# A nanobody against mouse CEACAM5: review of a design series

The nanobody covers a patch on the Ig-like V-type domain of the mouse cell adhesion molecule CEACAM5. This surface is built mostly from strands, with contributions from adjoining loops. It presents valine, leucine, isoleucine and aromatic side chains, interspersed with small polar and acidic ones.

Target sequence: QVKIESLPRNVAVGKSVLFLVHNFPEVFRAFSWYKPAYKSHTSKIVEYHRFTDSATVGAAYRGIEVIFTNGSMVMIDVTEDDAGFYMLEILREDFKVEKAYVQLHVN

Starting nanobody: EVQLVESGGGLVQPGGSLTLSCAASGFPLSGMILAWYRQAPGKKRELVAFITPGGFALYMDSVKGRFTISRDNAKNSVYLQMNSLRAEDTAVYYCAAMVLETLDVSWGQGTLVTVSS

The predicted pose of the binder on its target:
Amino acid sequence: QVKIESLPRNVAVGKSVLFLVHNFPEVFRAFSWYKPAYKSHTSKIVEYHRFTDSATVGAAYRGIEVIFTNGSMVMIDVTEDDAGFYMLEILREDFKVEKAYVQLHVN
Amino acid sequence: EVQLVESGGGLVQPGGSLTLSCAASGFPLSGMILAWYRQAPGKKRELVAFITPGGFALYMDSVKGRFTISRDNAKNSVYLQMNSLRAEDTAVYYCAAMVLETLDVSWGQGTLVTVSS
Repeated sequence: QVKIESLPRNVAVGKSVLFLVHNFPEVFRAFSWYKPAYKSHTSKIVEYHRFTDSATVGAAYRGIEVIFTNGSMVMIDVTEDDAGFYMLEILREDFKVEKAYVQLHVN
Repeated sequence: EVQLVESGGGLVQPGGSLTLSCAASGFPLSGMILAWYRQAPGKKRELVAFITPGGFALYMDSVKGRFTISRDNAKNSVYLQMNSLRAEDTAVYYCAAMVLETLDVSWGQGTLVTVSS
């Protein structure tokens, strides 16, 4: 099952954090990152599409988020407003949806 | 410590092209996330494009199809090819590099691009 590790677990304002994704499926259709935990178009940060090898940004994208094709995400120059829950949603090959969560603590 | 020096900025007419270069010293750029940001007068610095060590690139909608980010690890450099330039592309352009082991980000001093008819 997919798991997300925040590195560091507590990030200082102005520093960067990696959400490292473990057990990401080799076969999938798309994944999306959201903040906070409520799923909506206004909370979507970015979506990656495997078939086109491309990504689209959502309304919550601030230009600090860098994604990797294994689902991991770096956030650069974090602010206090970035604290809270983040959700990774994976659309698997069979169209089933897998969700994983991580909490960002900002000092 | 990664030191970044941008070059290639200048004055260009609308519809023109420029190639920005960013050369690194102090550390090899291989393995780093590389990006170009820009700051127009009176505006906040904004992302233009980034490229991962594996070669995945993302572009903001305002430049998609016109700009290309690339890396050349042998020359320890990152580039931004800018085509079909518009007046709204006028800004100081900064390259940035992130060391993945530490997540430290280094910034260049910037290079001015002016698009004027």

All structures and binding effects described here are computed, and none is measured. Each design is compared with the reference, the best design up to that point, beginning with the starting nanobody. Residues are numbered sequentially along each chain, without an antibody numbering scheme.

## L100D and L103I

Two CDR3 leucines change, Leu100 to aspartate and Leu103 to isoleucine. The starting nanobody cannot be placed reliably on the target, so their contacts are unknown. The pair is predicted to be damaging. The new design's placement is also uncertain, and neither edit can be blamed individually.

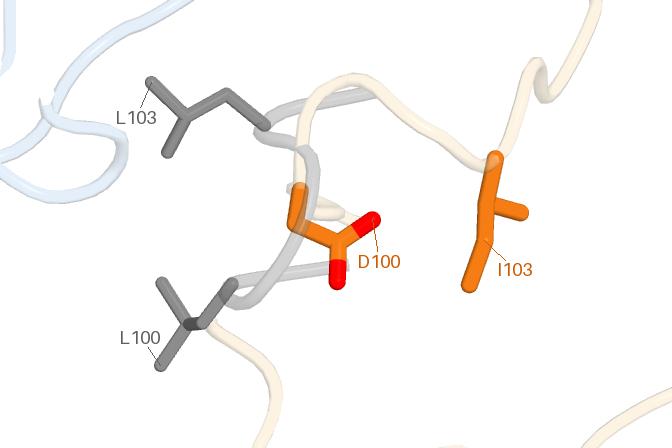
L100D and L103I, with the old binder laid onto the new pose, old side chains gray and new ones orange; target residues, blue in close-ups, are too distant to appear here. These views use one predicted model apiece and draw its polar contacts as dashes; some don't hold up in repeat predictions, and the text doesn't count them.

## T52V

Thr52 in CDR2, whose partners are undefined in the reference, becomes valine. The calculation disfavors this edit. No dependable binding mode emerges, but since valine is close to threonine in shape, the missing hydroxyl may matter.

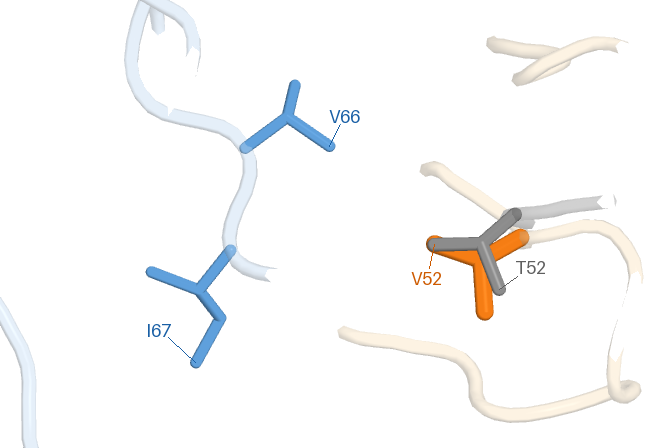
T52V beside target Val66 and Ile67.

## T52A

The same threonine is shortened to alanine. This design is predicted to bind more weakly than the reference. There are no trustworthy contacts to explain why, although alanine, like valine, lacks the hydroxyl.

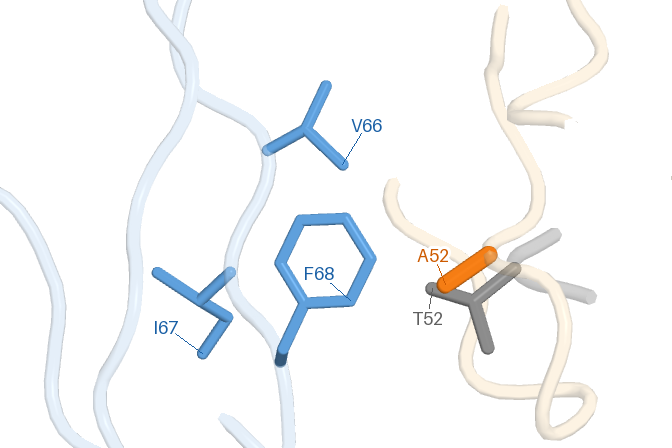
T52A with target Val66, Ile67 and Phe68.

## F56L and L103I

Leucine replaces Phe56 in CDR2, and isoleucine replaces Leu103 in CDR3, neither with established contacts. The combination is predicted to be deleterious. The complex remains ill-defined, and loss of the ring cannot be separated from the change in branching.

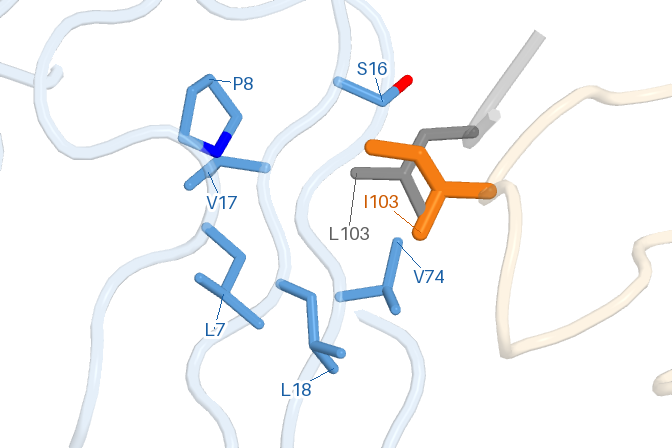
L103I with target Leu7, Ser16, Val17, Leu18 and Val74.

## P53Y and F56Q

Within CDR2, Pro53 becomes tyrosine and Phe56 becomes glutamine, again without known partners. These edits are disfavored by the calculation. A looser loop or a less hydrophobic side chain at position 56 could be responsible, but the modelled complex is too uncertain to tell.

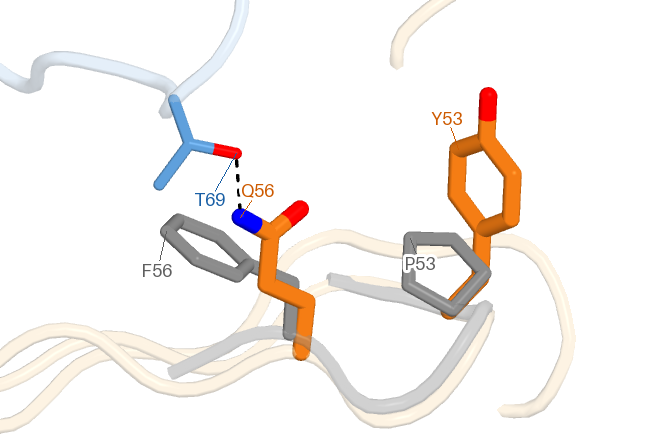
P53Y and F56Q near target Thr69, with the old binder laid onto the new pose.

## L58E and L103F

Two leucines with unresolved contacts are exchanged, Leu58 in CDR2 for glutamate and Leu103 for phenylalanine. Weaker binding is predicted. Without a credible placement, it is unclear whether the cost comes from the added charge, the added bulk or both.

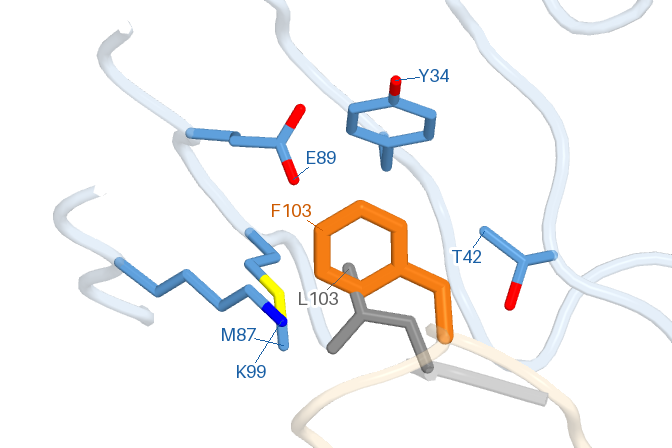
L103F with target Tyr34, Thr42, Met87, Glu89 and Lys99, the old binder laid onto the new pose.

## L103M

Leu103, its partners still unknown, changes alone to methionine. The edit is predicted to be damaging. The structure offers no firm explanation, though the result suggests that hydrophobicity is not all this position needs.

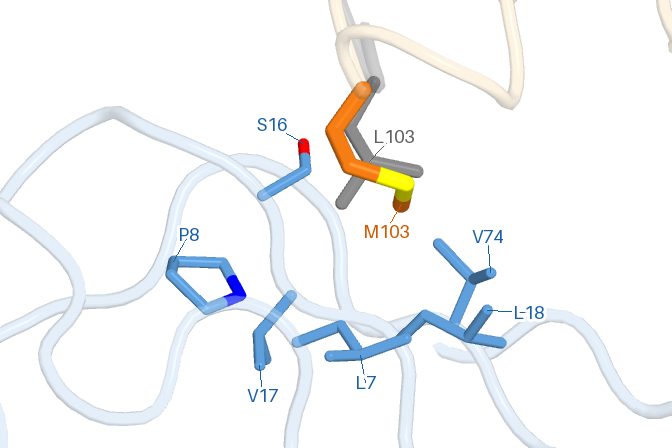
L103M among target Leu7, Ser16, Val17, Leu18 and Val74.

## F56N

Asparagine takes the place of Phe56, which has no assignable contacts in the reference. The calculation disfavors the change. The binding mode stays unresolved, so it is only an inference that a small amide cannot replace the ring's nonpolar surface.

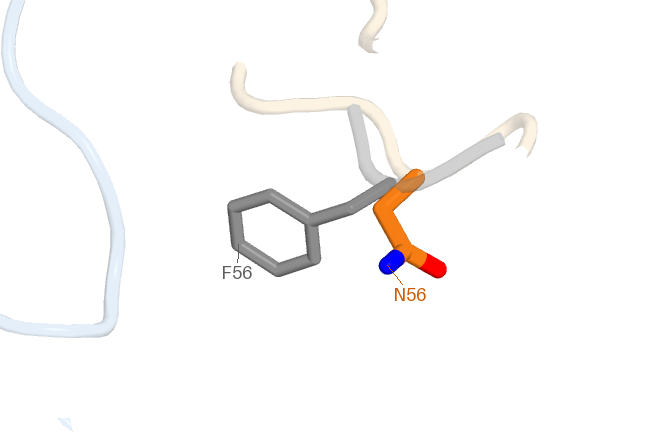
F56N, with the old binder laid onto the new pose and no target residue close enough to draw.

## M98L

Met98 in CDR3, likewise without defined contacts, becomes leucine. This edit is predicted to be advantageous, and the design becomes the reference. The nanobody now adopts a well-defined position, with Leu98 resting against target Val74. A shorter, less flexible hydrophobic side chain may fit more easily between the loop and the target.

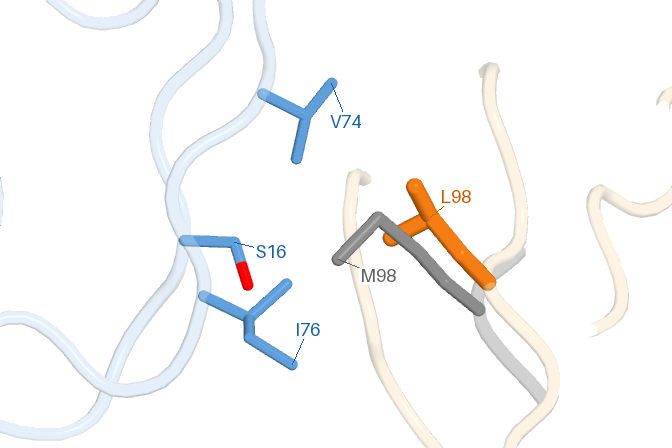
M98L with target Ser16, Val74 and Ile76.

## F50I

Phe50 in CDR2, which lies against target Val66 in the reference, becomes isoleucine. The design is predicted to bind much more weakly. It can no longer be positioned reliably, perhaps because a smaller, branched side chain cannot cover the valine as a flat ring does.

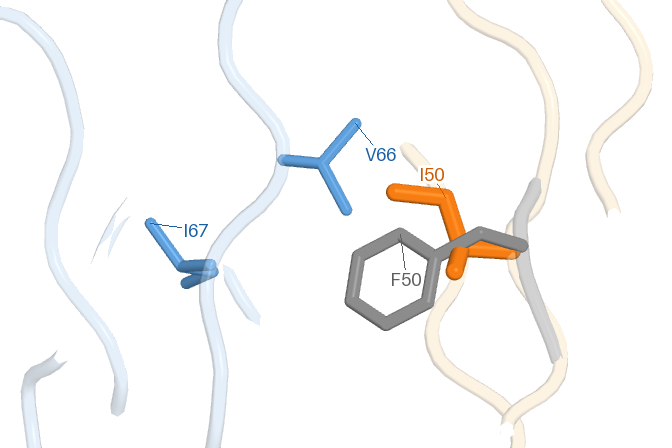
F50I near target Val66 and Ile67, with the variant laid onto the earlier design's pose.

## F50E

Glutamate replaces Phe50 at its contact with target Val66. The edit is predicted to be strongly deleterious. No new contacts can be assigned, but burying a carboxylate against valine would probably cost hydration without supplying a polar partner.

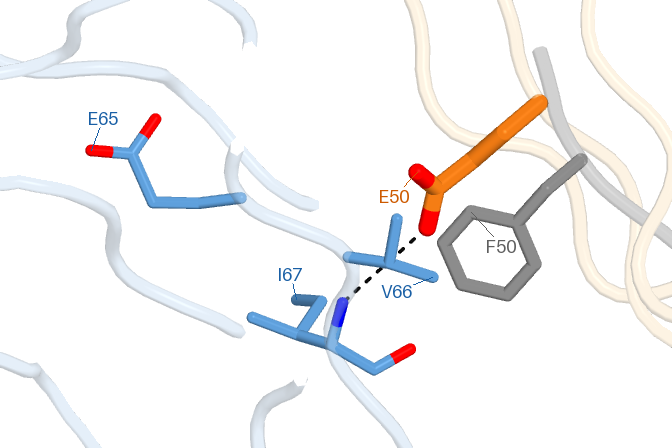
F50E with target Glu65, Val66 and Ile67.

## F50V and Y59F

Phe50, the partner of target Val66, becomes valine, while Tyr59 in CDR2, which has no persistent target contact, becomes phenylalanine. The calculation strongly disfavors the pair, and the defined binding mode is lost. The other edits at position 50 make F50V the likelier cause, although Y59F is not tested alone.

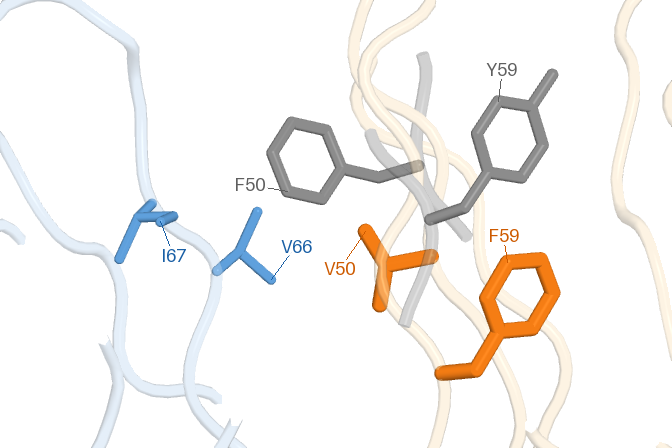
F50V and Y59F with target Val66 and Ile67.

## F56G and L100N

In the reference, Phe56 contacts target Tyr48, Asp53 and Thr69, and Leu100 sits against target Phe68. They become glycine and asparagine, respectively. Together the edits are predicted to be severely damaging. The placement becomes uncertain, plausibly because nonpolar surface is removed from two loops at once, but each edit's share is unknown.

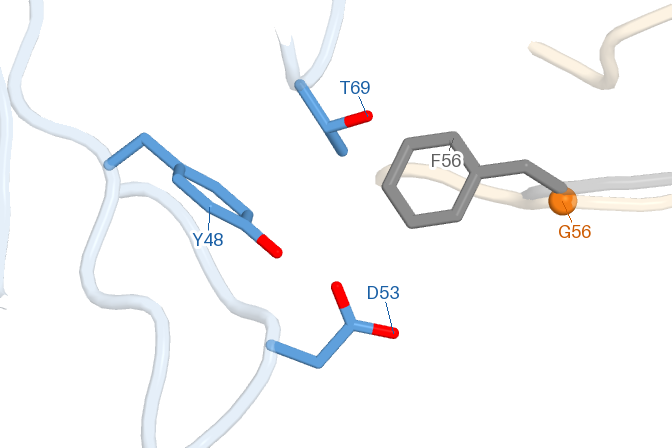
F56G with target Tyr48, Asp53 and Thr69, the variant laid onto the earlier design's pose.

## F50L

Leucine is substituted for Phe50 opposite target Val66. Much weaker binding is predicted, and the complex is again poorly defined. Since leucine and isoleucine are both hydrophobic, the position seems to need the size or flatness of the ring as well.

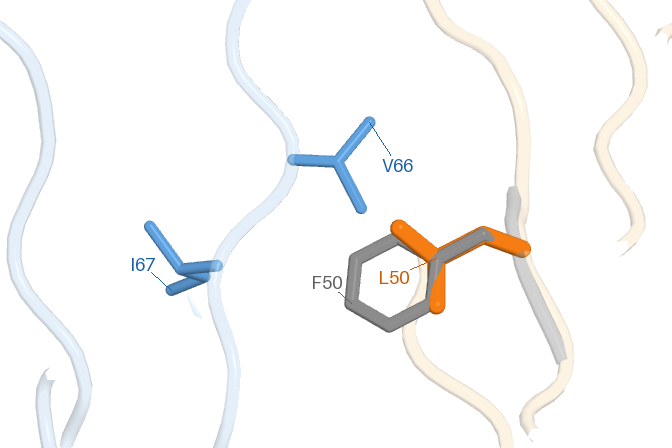
F50L beside target Val66 and Ile67, with the variant laid onto the earlier design's pose.

## L29A and V105L

Leu29 in CDR1, which makes no lasting contact with the target, becomes alanine. Val105 in CDR3, which touches target Ile76, becomes leucine. The design is predicted to bind much more tightly, and both edits join M98L in the reference.

Leu105 keeps the contact with Ile76, and Ala29 still has no regular partner. Elsewhere, binder Ile33 gains a contact with target Val74 and binder Thr52 with target Phe68, while a backbone hydrogen bond between binder Leu103 and target Ser16 disappears. Leucine's longer reach may let the interface settle differently, or Ala29 may reshape CDR1 indirectly. Neither edit can be credited alone.

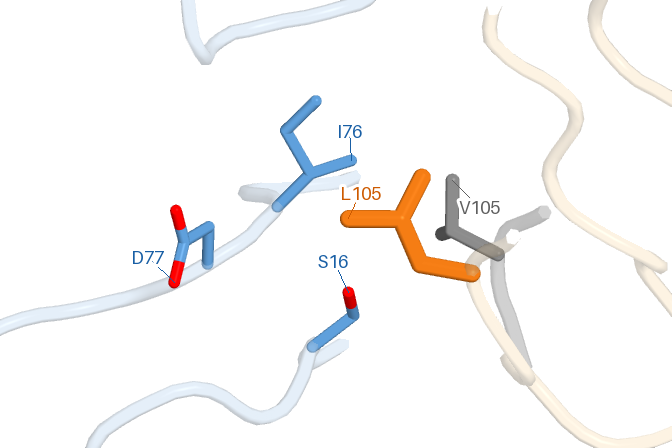
V105L with target Ser16, Ile76 and Asp77.

## L98V

Leu98, which rests on target Val74 and Ile76, is shortened to valine. The edit is predicted to be beneficial and is carried into the reference. Val98 only grazes Ile76, and binder Tyr37 loses its own contact with that residue, so the contacts do not explain the gain. One reading consistent with methionine, leucine and valine is that a compact side chain here leaves room for its neighbors to seat well.

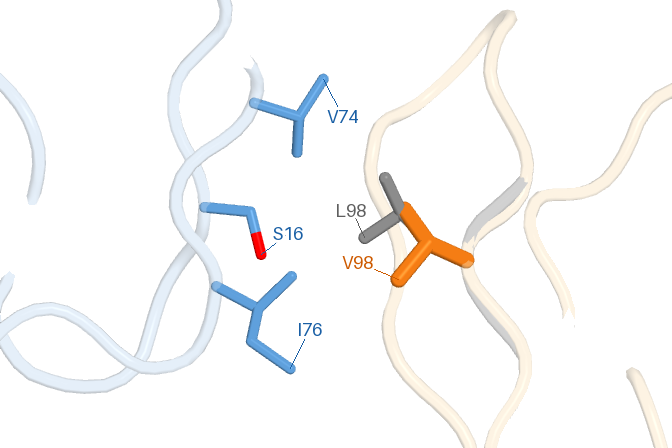
L98V with target Ser16, Val74 and Ile76.

## F56L

Phe56, now in contact with target Tyr48, Asp53, Ser54, Ile67 and Thr69, becomes leucine. This design is disfavored by the calculation, so the reference stands. Leu56 retains Tyr48 and Ile67 but loses the others. Binder Leu58 gains a contact with target Tyr61, and binder Val98 meets target Ile76 more fully, apparently without compensating. The broad ring probably spans this area better than leucine can.

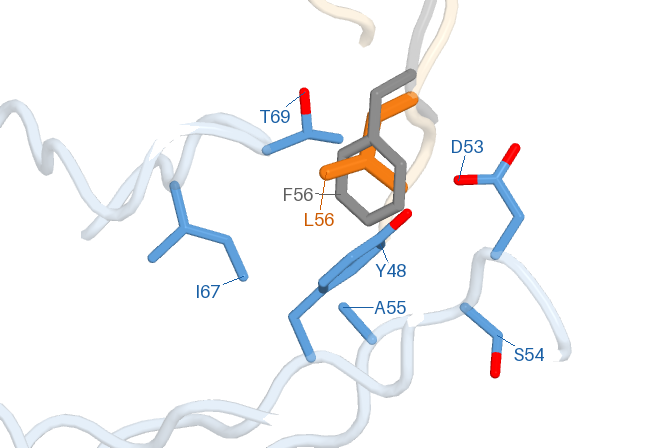
F56L among target Tyr48, Asp53, Ser54, Ile67 and Thr69.

## L29A, M98V and V105L together

The best design of the series carries L29A, M98V and V105L. It is strongly favored by the calculation over the starting nanobody, and its interface is predicted with confidence.

Final sequence: EVQLVESGGGLVQPGGSLTLSCAASGFPASGMILAWYRQAPGKKRELVAFITPGGFALYMDSVKGRFTISRDNAKNSVYLQMNSLRAEDTAVYYCAAVVLETLDLSWGQGTLVTVSS

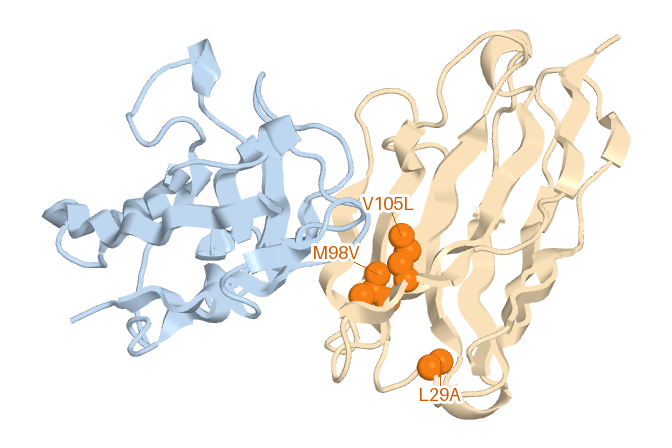
The whole final complex, with the target pale blue, the binder pale orange and the side chains that differ from the start as orange spheres.

The predictions favor a largely hydrophobic binding face with two aromatic rings in CDR2. Binder Phe50 covers target Val66, and every replacement tried carries a large predicted penalty. Binder Phe56 spans target Tyr48, Asp53, Ser54, Ile67 and Thr69, and both leucine and asparagine are disfavored in its place. Between them, threonine at position 52 meets target Phe68 and is preferred to valine or alanine, at least in the starting background.

In CDR3, the predictions favor aliphatic side chains of particular sizes. A compact valine does best of those tried at position 98. Leucine at 105 lies against target Ile76, though its support comes only in combination with Ala29. Leu103 contacts target Ser16, Val17, Leu18 and Val74 and is preferred to methionine. Leu100 meets target Phe68; its polar replacements are disfavored, but always alongside a second edit.

Other binder residues complete the modelled interface without being tested individually. Ile33 contacts target Val66, Phe68 and Val74, and Leu58 contacts target Val57. From the framework, Leu47 and Met60 lie against target Tyr61, and Tyr37 forms a hydrogen bond to the backbone of target Gly63.

On these predictions, a binder for this surface should keep both phenylalanines, present leucines at 100, 103 and 105, and stay compact at 98. It should avoid trading either ring for an aliphatic side chain, or placing charged or amide groups at these hydrophobic contacts.